Swapping side chains in a minibinder against a Cache domain protein

The starting design was a helical minibinder of 84 residues, and its target was a Cache domain-containing protein from Bacillaceae. All structures and effects described here came from computation, not from experiment.

Starting design: NRRRLRRRLRYLDRRIRKVLERIITLFVKEFSNSERYRERKERGEETEEIRRRYEEILREIRRQMSEAFRELKRLFREFFRALQ

Target: MDREHHQQLLNDFLQSNPEIEAVWSNHLDGTFVYSNPPAGLINAKARPWFIEASKGRTYVSDPYTSALTKRPCITISSPIYDHDRIVGVISVDLSMEMNE

Predicted complex (target, then binder):
């Protein structure tokens, strides 16, 4: 759960995939490893996407209006594994924009 | 027919959710492979064969990711068109 490695990988995801509007990762205590754009939230432990993903489930939100872009988006989150152990959470916001 | 519209929207929702799950699974797969490769480099265990194998895995994950995003965009268009 190295911040510099997360920064490199998550920024690469963001740059390589125009559909992604935000990327972030969390330690299991809910604090952020890295976020782009920077997180306004200090700790995610009460958020449904974090709770579900930290239990080993893939989380998929209903569509909602992004506070960041003002366009429809979906949040998806997944556990990060080290071998068979969950060590964190990775999440993205995806644009529902139809243009290519 | 409203019954037909509801069935179409449920079908599209299921397809969209499957594709979204695939996308995040691919992200996690890339993440896991990147960590594994980084650990080998830090231990001084990198060979040219290991590097080439990692690059092949990465290219395939990214190809599948591109394919998944293309499918997602098609499904989003169909879903929003059906709502109009």
């Amino acid at each position: 759960m190295d911040r510099e490695h997360h920064q490199q990988l998550l920024n690469d995801f963001l740059q390589s995939n125009p559909e992604i509007e935000a990327v972030w990762s969390n330690h299991l205590d809910g604090t952020f490893v890295y976020s782009n754009p920077p997180a306004g939230l200090i700790n995610a432990k009460a958020r449904p996407w974090f709770i579900e993903a930290s239990k080993g489930r893939t989380y998929v939100s209903d569509p909602y209006t992004s506070a960041l872009t003002k366009r429809p988006c979906i949040t998806i989150s997944s556990p990060i594994y080290d071998h068979d152990r969950i060590v964190g959470v990775i999440s993205v916001d995806l644009s529902m924009e139809m243009n290519e | 027919n409203r019954r037909r519209l509801r069935r179409r929207l449920r079908y599209l929702d299921r397809r969209i959710r499957k594709v979204l799950e695939r996308i995040i699974t691919l992200f996690v797969k890339e993440f896991s492979n990147s960590e594994r490769y980084r650990e080998r480099k830090e231990r001084g265990e990198e060979t040219e064969e290991i590097r080439r194998r990692y690059e092949e895995i990465l290219r395939e994950i990214r190809r599948q990711m591109s394919e998944a995003f293309r499918e997602l965009k098609r499904l989003f268009r169909e879903f929003f068109r059906a709502l109009q």

Two binder helices met the target. On helix 1, Arg17 paired with the target's Asp62, while Leu20 and Ile24 lay against a target strand carrying Ile74, Ile76 and Ser78. Further along, the binder's Phe27 and Phe31 reached the target's helical residues Phe13 and Leu9. On helix 2, Phe69 sat by the target loop holding Asn17, Glu19 and Ile20, and the binder's Phe76 and Phe80 covered the target's Met96. Each mutant was made from the current lead, initially this design, and compared with it.

1. In mutant F27L, predicted target binding was enhanced. This helix 1 position touched the target's Phe13, Ile20 and Val92 both before and after the swap, so the contacts alone did not explain the gain. Leucine may have fitted this hydrophobic patch more comfortably than a rigid ring. The mutant became the current lead.

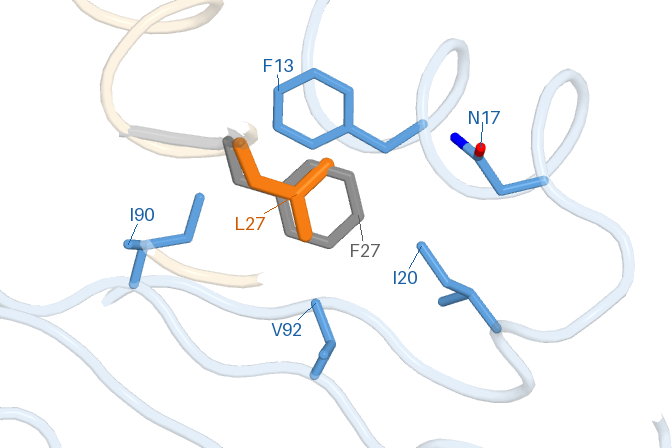
F27L is shown with the old side chain in gray, the new one in orange, and target residues including Phe13, Ile20 and Val92 in blue. The close-ups each come from a single predicted structure, whose polar contacts are dashed; the text goes by what most predictions agree on, which may be fewer bonds.

2. E21F likely disfavored complex formation, and strongly. On helix 1, Glu21 had rested against the target's loop residue Thr58, and phenylalanine reached Val60 of the target as well. The added contact did not account for the loss, though this spot may suit a polar side chain better than a bulky ring.

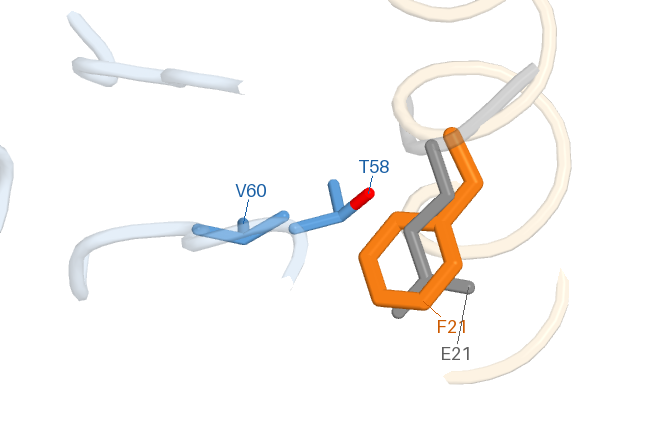
E21F is shown with the target's Thr58 and Val60.

3. Against the current lead, L27R was predicted to make a far poorer binder. Leu27 had nestled among the target's Phe13, Ile20 and Val92, whereas the arginine mutant could not be placed reliably. Burying a charge among those nonpolar side chains was probably too costly.

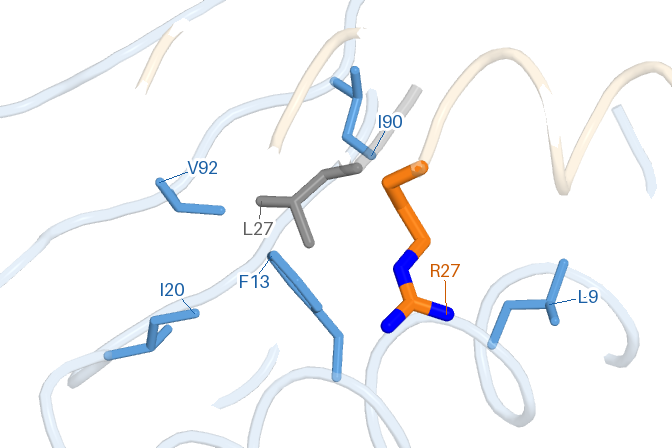
L27R appears beside the target's Phe13, Ile20 and Val92.

4. With R17K, the modelled binder gripped the target much worse. Arg17 on helix 1 had formed a salt bridge with the target's Asp62, leaned on its Val60 and hydrogen bonded to that valine's backbone. Lysine only grazed the valine. Positive charge alone seemed insufficient without arginine's longer reach and branched set of hydrogen bond donors.

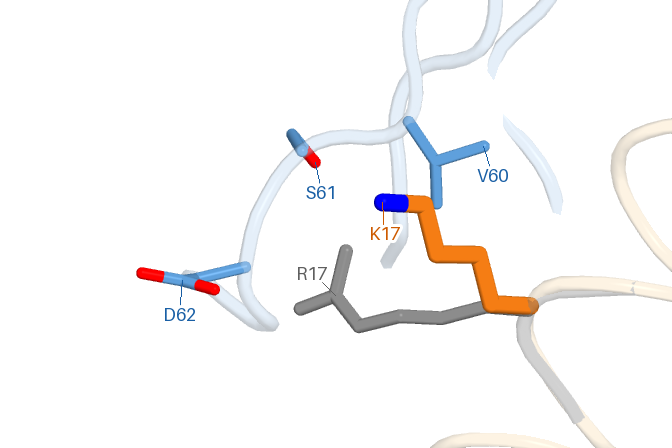
R17K is drawn with the target's Val60, Ser61 and Asp62.

5. It seemed that I23V, when modelled in the current lead, was unfavorable to binding. Ile23 on helix 1 had only brushed the target's Ile76 and Leu94. The shorter valine settled against the first but no longer reached the second, which may have left the strand surface less well covered.

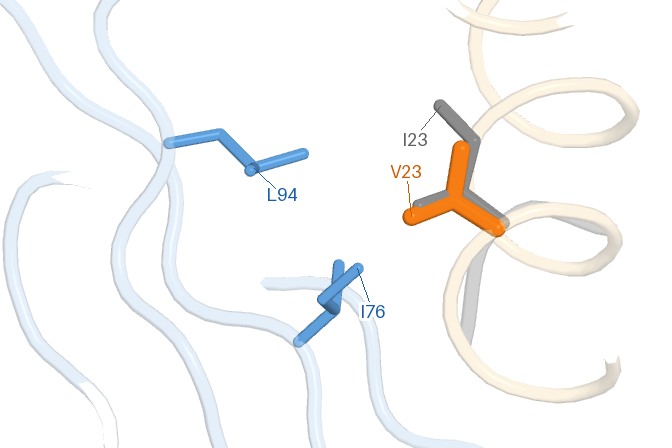
I23V is shown near the target's Ile76 and Leu94.

6. In mutant F69Y, computed target binding was greatly diminished. Phe69 on helix 2 had contacted the target's Asn17, Glu19, Ile20, Leu94 and Met98. Tyrosine gained a hydrogen bond to Asn17 but lost the hydrophobic partners, and the binder's Ile24 parted from the target's Ser77. The hydroxyl may have drawn the ring out of its nonpolar seat.

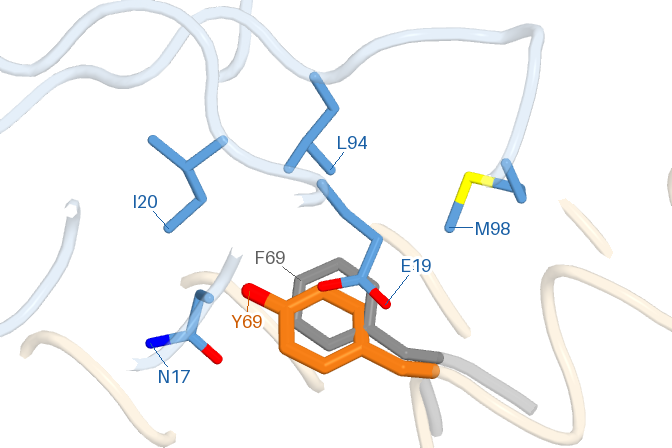
F69Y appears with the target's Asn17, Glu19, Ile20, Leu94 and Met98.

7. L27A likely weighed heavily against complex formation. Alanine still touched the target's Phe13 but fell short of its Ile20 and Val92, while the binder's Ile24 traded the target's Ser77 for Val92. A lone methyl group presumably left empty space that leucine had filled.

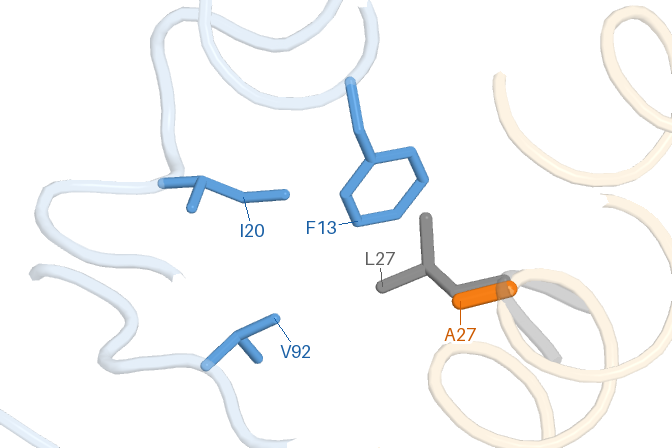
L27A is drawn with the target's Phe13, Ile20 and Val92.

8. Compared with the current lead, F69N was predicted to give a much poorer binder. Asparagine hydrogen bonded to the target's Asn17 and stayed against Glu19, but gave up Ile20, Leu94 and Met98. Contacts along binder helix 1 also shifted. As with tyrosine, a new polar bond apparently could not repay the lost hydrophobic burial.

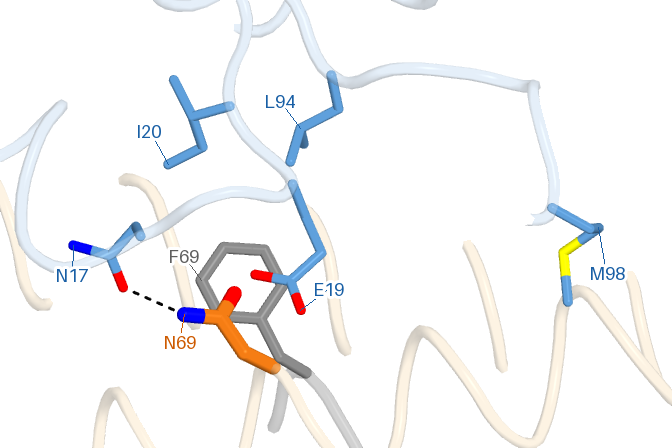
F69N is shown among the target's Asn17, Glu19, Ile20, Leu94 and Met98.

9. With E30S, the binder was expected to hold the target less well. Glu30 on helix 1 had lain against the target's Phe13, close to the like charge of its Asp12. Serine removed that apparent repulsion and kept the Phe13 contact, so the contacts did not explain the result. Serine's weaker preference for helices was one possible cause.

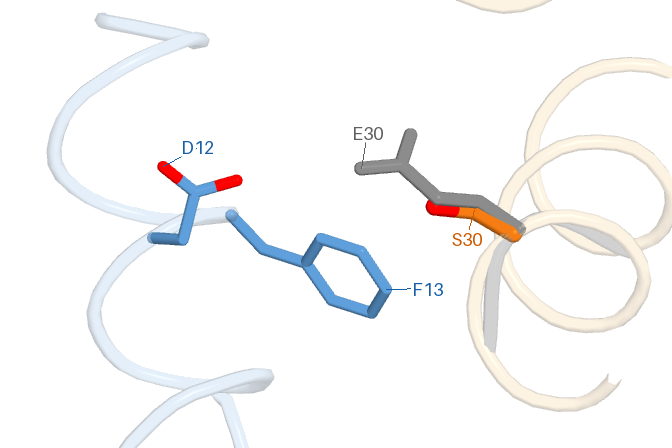
E30S appears beside the target's Asp12 and Phe13.

10. F31K, once placed in the current lead, seemed highly unfavorable to predicted binding. Phe31 on helix 1 had been tucked against the target's His6, Leu9 and Ile80, and with lysine no dependable arrangement of the complex emerged. A flexible, charged chain was probably a poor match for this largely nonpolar site.

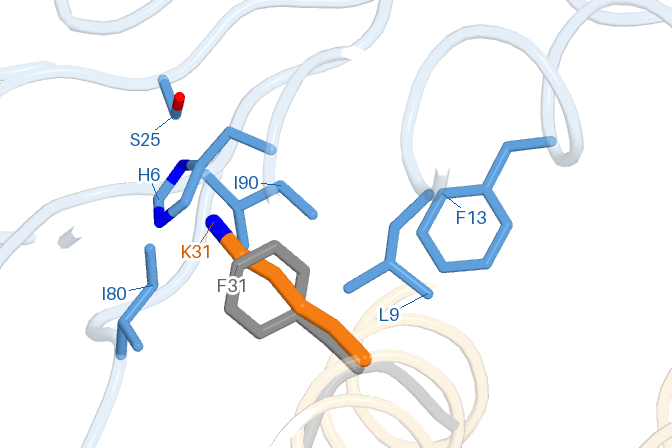
F31K is laid onto the earlier design's pose, near the target's His6, Leu9 and Ile80.

11. In mutant R77D, predicted target binding was reduced. Neither side chain at this helix 2 position made a lasting contact with the target, although the binder's Arg17 stopped resting on the target's Val60. The effect may have been indirect, since aspartate reverses the charge and supports a helix poorly.

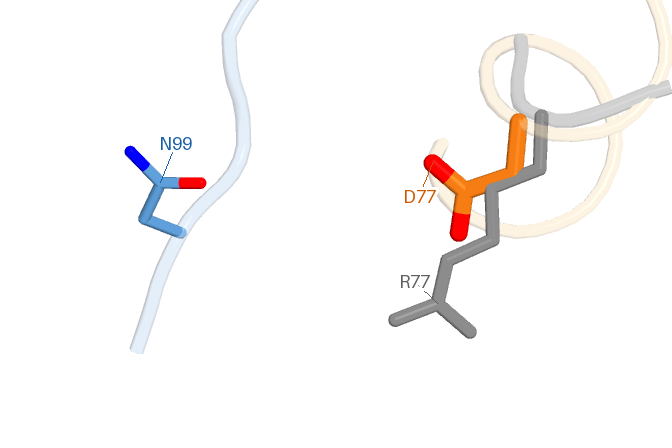
R77D is shown with the target's Asn99.

12. I24L likely hindered complex formation. On helix 1, leucine kept isoleucine's contacts with the target's Ile76, Ser77 and Ser78 and added Thr58, which the binder's Glu21 then ceased to touch. Moving the side chain's branch point may have displaced a neighbor without improving the fit to the strand.

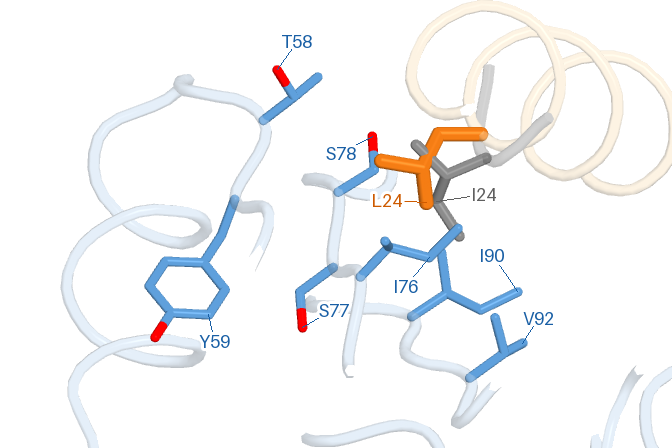
I24L is drawn with the target's Thr58, Ile76, Ser77 and Ser78.

13. Relative to the current lead, V28L was predicted to leave a far weaker binder. Val28 on helix 1 had skimmed the target's Ser78, Pro79 and Ile90, while leucine pressed against its Ile80 and Ile90. Meanwhile, the binder's Leu20 and Ile24 lost the target's Val60 and Ser77, respectively. The extra bulk may have wedged the helix out of position.

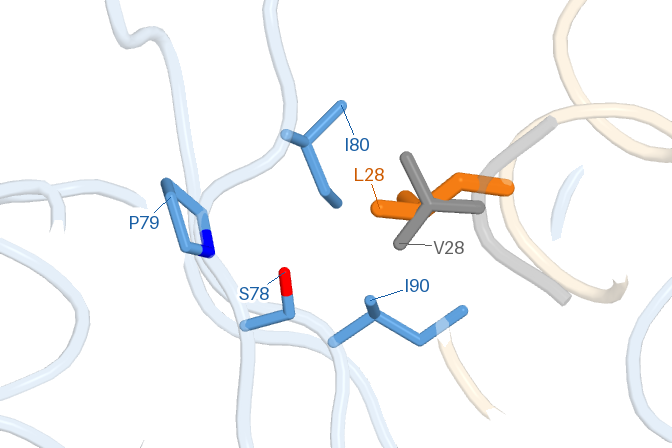
V28L appears with the target's Ser78, Pro79, Ile80 and Ile90.

14. With L27Y, the binder's computed grip on the target was much worse. Tyrosine retained the target's Phe13, Ile20 and Val92 as partners and hydrogen bonded to its Asn17, but the binder's Ile24 lost the target's Ser77. Together with the earlier swaps here, this suggested a site suited to a medium-sized, wholly nonpolar side chain.

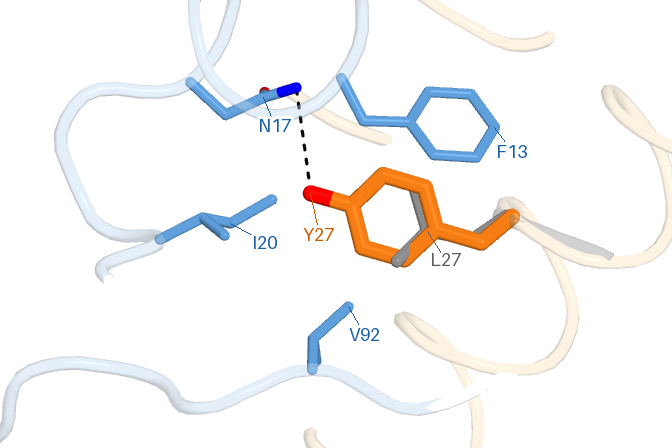
L27Y is shown with the target's Phe13, Asn17, Ile20 and Val92.

15. It appeared that F76M, modelled in the current lead, was unfavorable to binding. Phe76 on helix 2 had spanned the target's strand residue Ile74 and loop residue Met96, whereas methionine touched only the latter. A broad ring probably bridged them better than a slender chain.

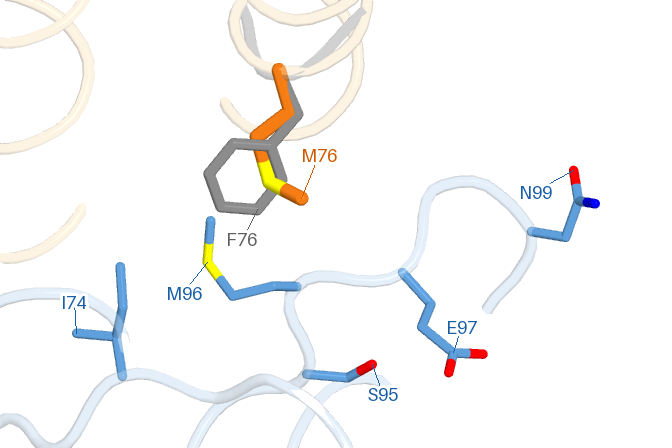
F76M is drawn beside the target's Ile74 and Met96.

16. In mutant F31S, predicted target binding fell sharply. The ring that had met the target's His6, Leu9 and Ile80 was gone, and the binder's placement became uncertain. Small, neutral serine thus echoed long, charged lysine, pointing to a need for hydrophobic bulk here.

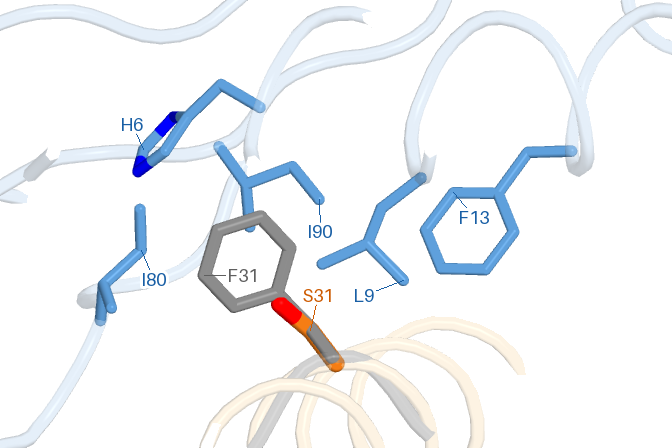
F31S is overlaid on the earlier design's pose, beside the target's His6, Leu9 and Ile80.

17. F69A likely disfavored complex formation by a wide margin. Phe69 had linked the target's loop around Ile20 with its Leu94 and Met98, but alanine yielded no trustworthy model of the complex. Since alanine added no polar group, losing the ring's nonpolar surface seemed damaging in itself.

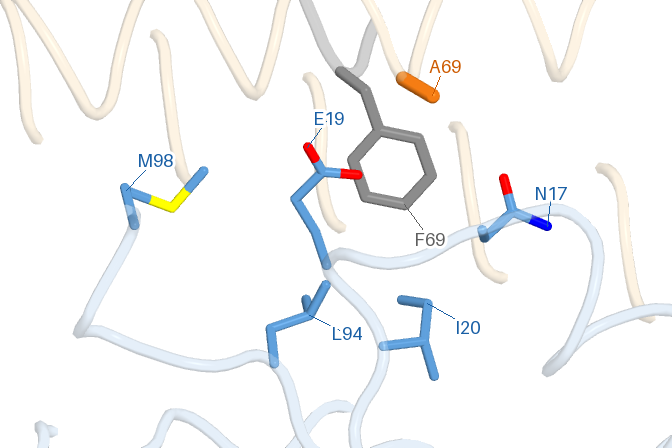
F69A appears among the target's Asn17, Glu19, Ile20, Leu94 and Met98.

18. Against the current lead, R38N was predicted to leave binding essentially unchanged. Arg38 on helix 1 had lain against the target's His5 and hydrogen bonded to it, while asparagine scarcely reached it. That interaction apparently contributed little, perhaps because water competes for bonds at an interface's edge. The swap was not kept.

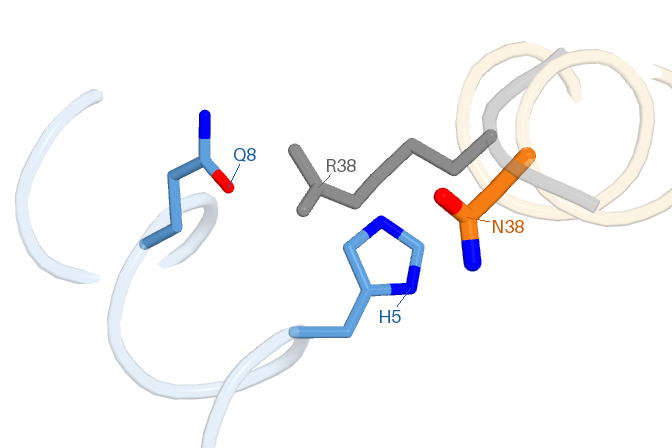
R38N is shown with the target's His5 and Gln8.

19. With K73R, the binder was predicted to grip the target better. Lys73 on helix 2 had touched the target's Glu100, whereas arginine formed a salt bridge with its Glu19 and lay along its Met98. The binder's Leu20, Ile24 and Phe69 gained the target's Leu94, Val92 and Phe13, respectively, while the binder's Glu30, Phe69 and Phe76 lost the target's Phe13, Leu94 and Ile74. Arginine's reach may have secured both target loops and helped the helices resettle. This swap was kept.

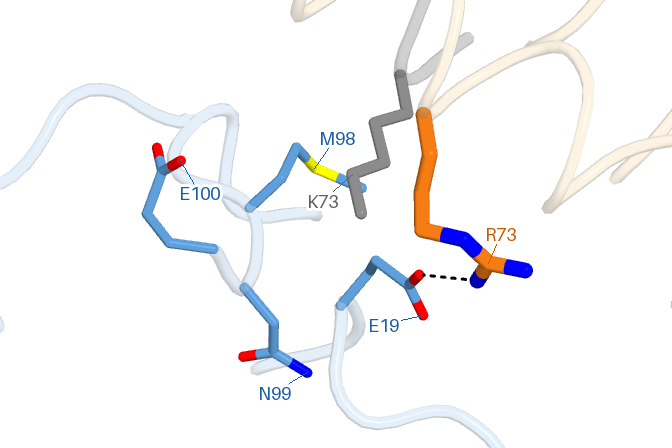
K73R is drawn with the target's Glu19, Met98 and Glu100.

The best design overall carried F27L and K73R. It was predicted to bind far better than the starting design, and its interface was modelled with confidence.

Final design: NRRRLRRRLRYLDRRIRKVLERIITLLVKEFSNSERYRERKERGEETEEIRRRYEEILREIRRQMSEAFRELRRLFREFFRALQ

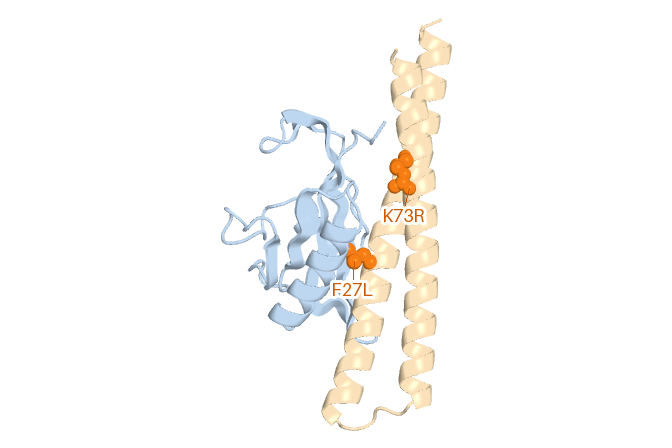
The final complex shows the target in pale blue and the binder in pale orange, with the F27L and K73R side chains as orange spheres.

For this target, the predictions favored a closely fitted hydrophobic core on the binder: leucine at 27 against the target's Phe13, phenylalanine at 31 by its His6 and Leu9, and phenylalanine at 69 by its Ile20. Around that core, the binder's Ile23, Ile24, Val28 and Phe76 each outperformed the nonpolar alternative tried, so shape seemed to matter as well as hydrophobicity. At binder positions 17 and 73, arginine was preferred to lysine, pairing with the target's acidic loop residues Asp62 and Glu19.

The predictions disfavored charged, polar or very small side chains in the core, even when a hydrogen bond was gained, as well as extra bulk at binder positions 21, 27 and 28. They also favored keeping the binder's Glu30 and Arg77 over serine and aspartate, both weaker helix formers, whereas position 38 tolerated asparagine.